A glutamate sits on a helix of this target, a transcriptional regulator from Cyanophyceae, with a lysine and an arginine from the starting antibody reaching toward it. Around it lie more acidic side chains and a patch of leucines and valines. Every structure and outcome here is computed, and no binding has been measured.

Target: MTLTFNSDIYSQLLSQHQPRIIKTEEKNEKFLETVEELLSRSNLTPEEDALLELLVKLIEDFEDKHYQLNSSTPFARLMEARSLEQADLVEILGYSDEIVTKT

Starting antibody Fv: VH: DVQLVESGGGLVQPGGSRKLSCSASGFNFRVFDMHWVRQAPEKGLEWVAYIKRTGSKKYYADTVKGRFTISRDDPKNTLFLQMTSLRSEDTAMYYCVRQFGLPPLSFLIFWGQGTTLTVSS VL: DIVMTQATSSVPVTPGESVSISCRSSKSLLVYKGHNLLYWFLQRPGQSPQLLIYRASTRASGVPDRFSGSGSGTAFTLTISRLEAEDVGVYYCMQSLQARLTFGAGTKLELK

Backbone model:
Amino acid sequence: MTLTFNSDIYSQLLSQHQPRIIKTEEKNEKFLETVEELLSRSNLTPEEDALLELLVKLIEDFEDKHYQLNSSTPFARLMEARSLEQADLVEILGYSDEIVTKT
Amino acid sequence: DVQLVESGGGLVQPGGSRKLSCSASGFNFRVFDMHWVRQAPEKGLEWVAYIKRTGSKKYYADTVKGRFTISRDDPKNTLFLQMTSLRSEDTAMYYCVRQFGLPPLSFLIFWGQGTTLTVSS
Amino acid sequence: DIVMTQATSSVPVTPGESVSISCRSSKSLLVYKGHNLLYWFLQRPGQSPQLLIYRASTRASGVPDRFSGSGSGTAFTLTISRLEAEDVGVYYCMQSLQARLTFGAGTKLELK
Repeated sequence: MTLTFNSDIYSQLLSQHQPRIIKTEEKNEKFLETVEELLSRSNLTPEEDALLELLVKLIEDFEDKHYQLNSSTPFARLMEARSLEQADLVEILGYSDEIVTKT
Repeated sequence: DVQLVESGGGLVQPGGSRKLSCSASGFNFRVFDMHWVRQAPEKGLEWVAYIKRTGSKKYYADTVKGRFTISRDDPKNTLFLQMTSLRSEDTAMYYCVRQFGLPPLSFLIFWGQGTTLTVSS
Repeated sequence: DIVMTQATSSVPVTPGESVSISCRSSKSLLVYKGHNLLYWFLQRPGQSPQLLIYRASTRASGVPDRFSGSGSGTAFTLTISRLEAEDVGVYYCMQSLQARLTFGAGTKLELK
């Protein structure tokens, strides 16, 4: 049995959660909380399922841009290697992340 | 309840082919990355393959590259591993593993029950 | 590729004692907000791996507080205080910094 997608219900979810491109850690954390709550449910309506998928995409985009996680492209692998060197330097020398993380 | 149930193992001759399945239930399958991980008898864990939640990225261990293909059918909540040119060293318990790719929710990792593949004459 | 090393393959244990298991990675697993992308699993005989610790130091739901994880960057430790007989099995560390997951070779705890 497939539930039919209801655009009015989806509009209410969008109004409630106001998903948008994430620009801040605070917003990212709020959307992560919403994702965790949705994933804790046994079943989702089609509208909740669409919201979940949208939020996961938005969070993934934010974290990829700001933390460079789980990448296997040659460029991203090079940046991961450099991140290890940065972390070791900060730990050994006591420099702040601000000094190490910029171009 | 979250469940991952693998199937399709059994006895296969070297050079043969086999398709493993992993049936998912109790969660929204399409927002998770998925892996196959295997364990040879009395050995450690070896990662085999990965597929991103969108299906847009697939990665393979060097030991299986060119012979194995990971795929997913999100409407059916099913992960697959198509194996060809099987060798005796492919003998193992095969697990499917769900992973949420965002660090704050990394506790959502979950292992299936496993299915045994035996490659022997 | 990220190599995960568990130098000790087996540790004989007695219930009630404290035990520590080491894991090292060839690359720092530290990412934003102090998160380390390091898991600890217990595999009991005949069972699938069970999550104990995620992000190096956070216990999974339902895991007793006698299990604790510590460490950061490239060196990690799982400590079991007041070990119980049910804690025997093989302990694996795993990194998830890359999609290509890698595991330590495992450390087996066995009753003396």

Numbering runs sequentially along each chain. Antibody residues are labelled heavy or light, and all other residues are the target's.

That glutamate is E60, and its partners are heavy K52 and R53 in CDR-H2. Heavy R30 pairs with D49 and E53, while CDR-H3 covers the hydrophobic L32, V35, L39, V56 and I59.

## Heavy F32L, light S96R

Heavy F32L with light S96R ranks lower than the starting design, and yields no reliable model of the complex. Heavy F32 originally rests against L39, whereas light S96 has no consistent contact. A smaller leucine may cover L39 less well, but the arginine could also be responsible.

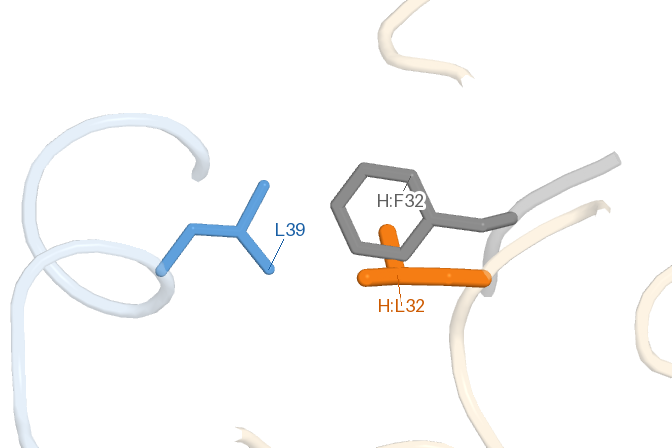
Heavy F32L near L39, overlaid on the earlier pose, with the old side chain gray, the new one orange and target residues blue. In every panel, a dashed line is a polar contact in that particular model; the description keeps to bonds found in a majority of the models.

## Heavy F32R, L102F

Pairing heavy F32R with heavy L102F is predicted to be deleterious, again leaving the docking uncertain. Both original residues meet hydrophobic partners, L39 and I59 respectively. Charge may suit the first spot poorly, or a ring may crowd the second.

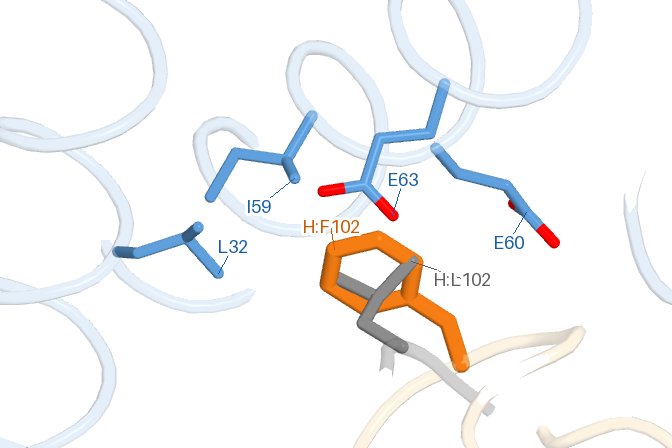
Heavy L102F on the earlier pose, with L32, I59, E60 and E63.

## Heavy G101S

Heavy G101S is predicted to be neutral and is not kept. The glycine's backbone hydrogen bond to N70 gives way to a serine bond to E60. As the antibody shifts, heavy N28 stops packing against L52 and heavy R53 nears the target's similarly charged K57, possibly offsetting any gain.

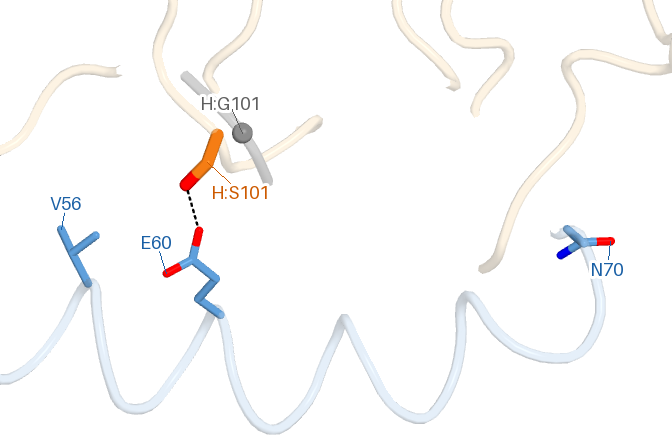
Heavy G101S with V56, E60 and N70.

## Heavy R53T, L105Y, F107Y, light S96G

Together, heavy R53T, L105Y and F107Y and light S96G are predicted to be damaging, and no convincing pose emerges. Threonine cannot replace the arginine's salt bridge to E60 and has less length to lay against V56. The tyrosines also alter residues that lie against L32 and E36, so the cause stays open.

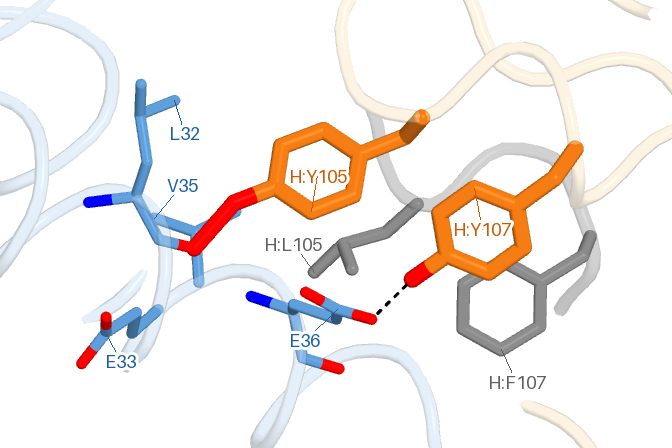
Heavy L105Y and F107Y with L32, E33, V35 and E36.

## Heavy F100G, light Q98L

The variant with heavy F100G and light Q98L ranks lower and cannot be placed confidently. Glycine removes a ring that spans V35, L39 and V56, while light Q98 only grazes N70. Lost hydrophobic cover is the likelier explanation, though it is not tested alone.

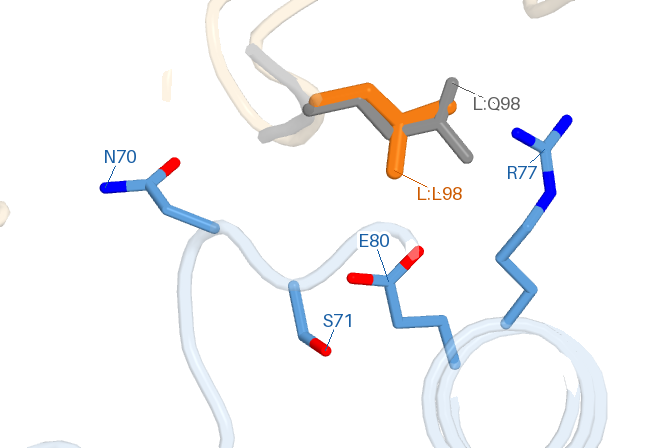
Light Q98L on the earlier pose, with N70, S71, R77 and E80.

## Heavy P104R

Heavy P104R is predicted to be advantageous and becomes the best design so far. The proline packs against L32. In an adjusted pose, arginine keeps that contact and adds a salt bridge to E29. Its long hydrocarbon stem and positive tip seem well matched to a leucine bordered by acid.

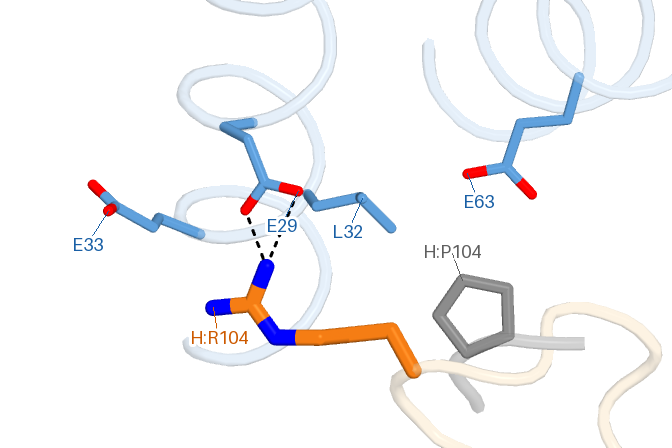
Heavy P104R with E29, L32, E33 and E63.

## Light L97Y

Light L97Y is predicted to be tolerated, without improving on the best design so far, and is set aside. Neither side chain holds a lasting target contact here. The pose moves and light Y32 settles against E63, to no evident benefit.

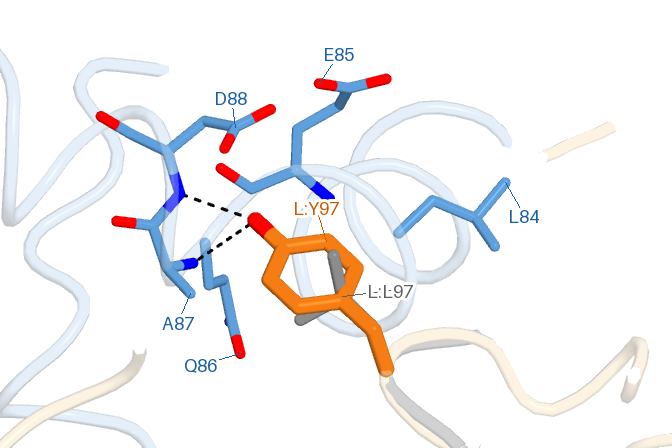
Light L97Y, with the old binder overlaid on the new pose, and L84, E85, Q86, A87 and D88.

## Heavy R53M, R104V

Combining heavy R53M and R104V ranks far lower, with no trustworthy pose. The replacements might still pack against V56 and L32, but neither can form a salt bridge to E60 or E29. This suggests that hydrophobic contact alone is insufficient at one or both positions.

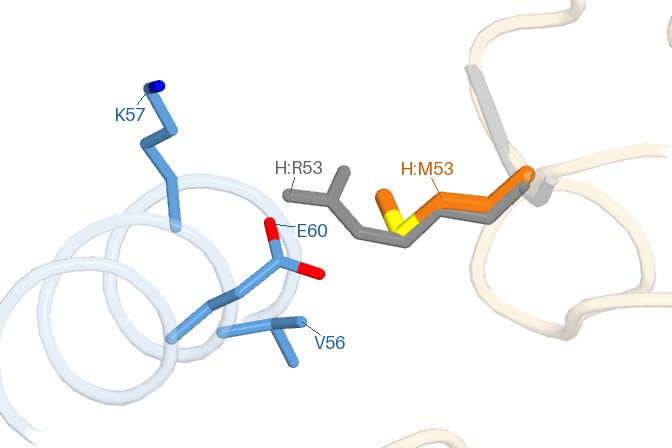
Heavy R53M on the earlier pose, with V56, K57 and E60.

## Heavy R104Q

On its own, heavy R104Q is predicted to be deleterious. Glutamine keeps the L32 packing but trades the E29 salt bridge for a hydrogen bond to E63. The shift brings light V31 onto Y67 and takes heavy V31 off E53 and V56. Like the proline comparison, this points to the value of arginine's charge.

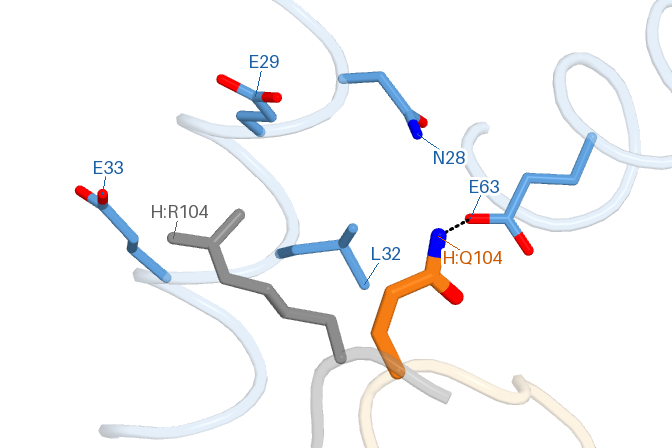
Heavy R104Q with N28, E29, L32, E33 and E63.

## Heavy K52F, K57A

Heavy K52F with heavy K57A ranks lower. Phenylalanine gives up the E60 salt bridge and finds no stable partner, while the alanine, replacing an unengaged lysine, just brushes A81. Light Y32 gains packing against E63, but heavy V31 and R53 lose theirs against V56. The missing charge pair plausibly contributes.

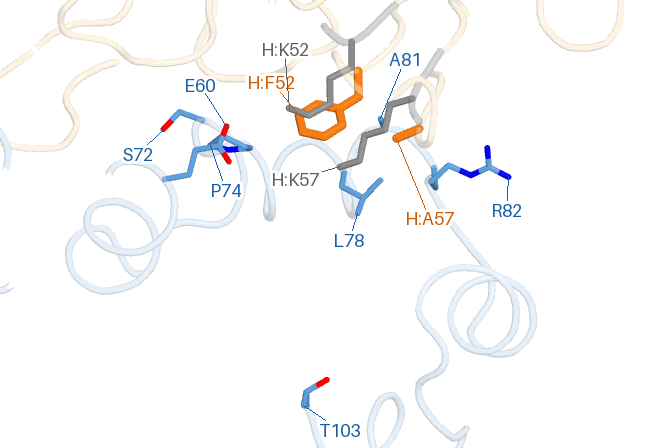
Heavy K52F and K57A with E60, S72, P74, L78, A81, R82 and T103.

## Heavy K58I, G101S

Heavy K58I and G101S together are predicted to be beneficial, and both carry forward. The glycine has no regular partner in this background. Serine hydrogen-bonds to E60, and heavy L102 moves against that glutamate too. Heavy position 58 has no steady contact either way. Since serine alone was neutral earlier, the gain may depend on the isoleucine or on heavy R104.

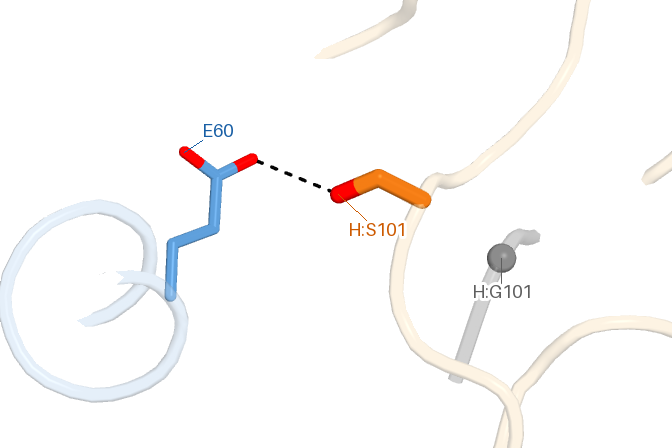
Heavy G101S beside E60.

## Heavy G26Q, S101K, light S28Y, Q98Y

Heavy G26Q and S101K, joined by light S28Y and Q98Y, rank far lower. None of the new residues engages the target consistently. The serine's bond to E60 disappears, as does heavy L102's packing there. Lysine has the complementary charge but may be too long for this spot; the other mutations could also matter.

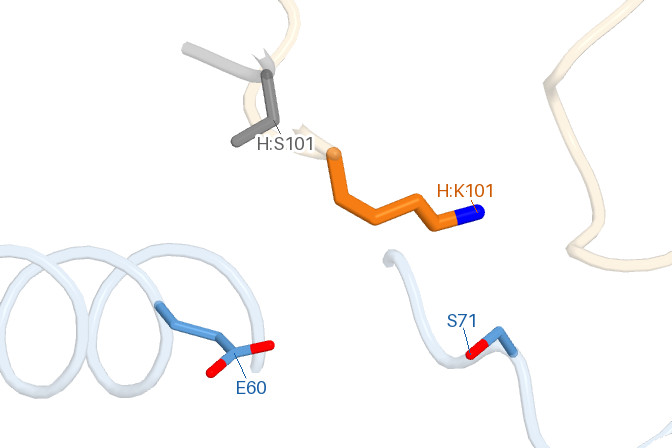
Heavy S101K with E60 and S71.

## Heavy P103V, light V31H

Heavy P103V plus light V31H ranks higher and becomes the best design so far. Where proline only skims E63, valine packs against it and forms a backbone hydrogen bond, perhaps using the amide hydrogen that proline lacks. Histidine gains a contact with the ring of Y67, while light Y32 leaves Y67 for E25. Heavy L105 also meets L32. Either mutation could drive the gain.

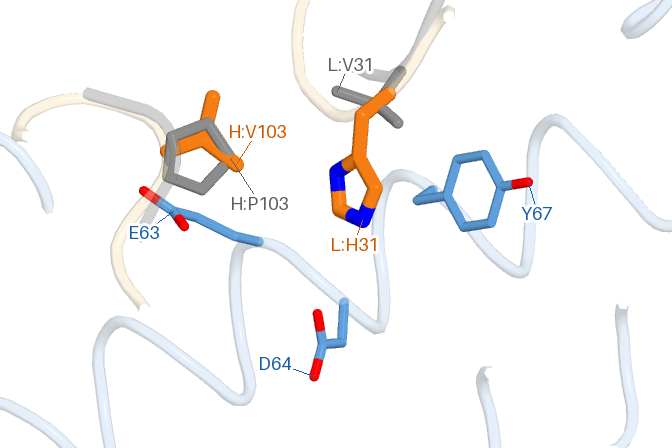
Light V31H and heavy P103V, with the old binder overlaid on the new pose, and E63, D64 and Y67.

## Heavy S101D, light A99G

Heavy S101D with light A99G is predicted to be damaging. Aspartate loses the serine's bond to E60, probably because the acids repel, and heavy L102 and V103 lose their hold on E60 and E63. New packing elsewhere, including heavy F32 against L39, does not make up for it. Light position 99 has no persistent contact in either form.

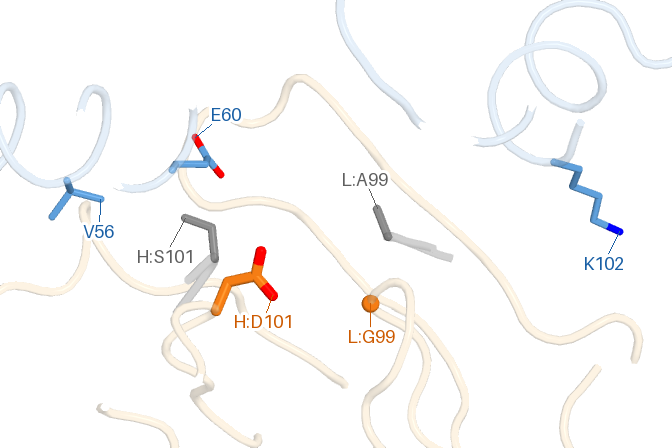
Heavy S101D and light A99G with V56, E60 and K102.

## Heavy N28H, F100L, F107E, L108Y

Heavy N28H, F100L, F107E and L108Y are jointly predicted to be advantageous and are kept. The asparagine bonds to D49 and touches L52. Histidine retains L52, adds L39, N43 and L44, and hydrogen-bonds to the backbone of R41. Heavy L100 makes only slight contact with L39, but heavy Y108 and F32 now pack there, while heavy L102 and L105 take over V56 and V35. This redistribution may explain why the ring at heavy 100 can go. Heavy E107, replacing an unengaged phenylalanine, sits near the like-charged E36 and may be a passenger or a cost.

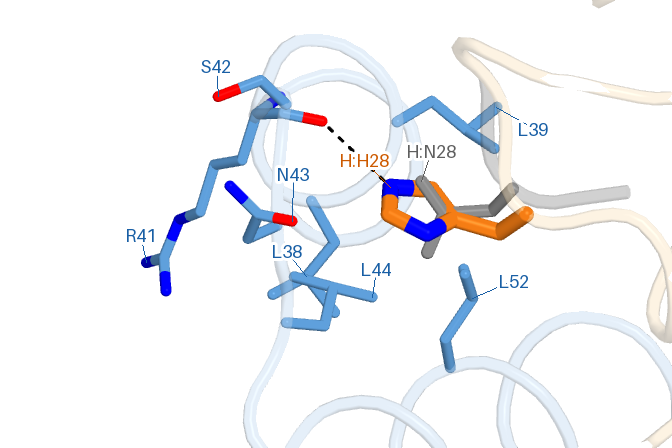
Heavy N28H with L38, L39, R41, S42, N43, L44 and L52.

## What this target wants

This last variant is the best overall, ranking far above the start with a confidently predicted interface.

Final design: VH: DVQLVESGGGLVQPGGSRKLSCSASGFHFRVFDMHWVRQAPEKGLEWVAYIKRTGSKIYYADTVKGRFTISRDDPKNTLFLQMTSLRSEDTAMYYCVRQLSLVRLSEYIFWGQGTTLTVSS VL: DIVMTQATSSVPVTPGESVSISCRSSKSLLHYKGHNLLYWFLQRPGQSPQLLIYRASTRASGVPDRFSGSGSGTAFTLTISRLEAEDVGVYYCMQSLQARLTFGAGTKLELK

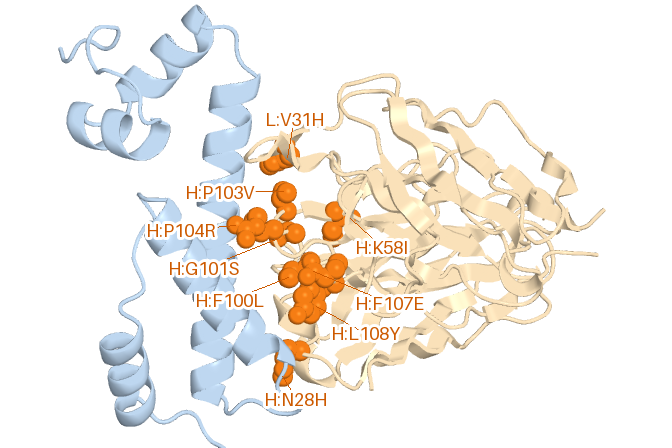
The final complex, with the target pale blue, the binder pale orange and side chains that differ from the start as orange spheres.

The predictions favor positive side chains facing the target's acids: heavy R30 at D49 and E53, heavy K52 and R53 at E60, and heavy R104 at E29. Arginine at heavy 104 has the cleanest support, from single mutations. Beside E60, they favor a small, neutral hydrogen-bonding residue at heavy 101.

They also favor hydrophobic cover, with heavy F32 and Y108 on L39, heavy L102 on V56 and I59, and heavy L105 on L32 and V35. At the edges, heavy H28 reaches the R41–L44 loop, heavy V103 offers its backbone to E63, and light H31 and Y32 meet Y67 and E25. These roles rest on combined mutations or modelled contacts alone.

By the same predictions, the changes to avoid are neutralizing heavy 52, 53 or 104, putting either charge at heavy 101, and stripping hydrophobic cover without replacing it.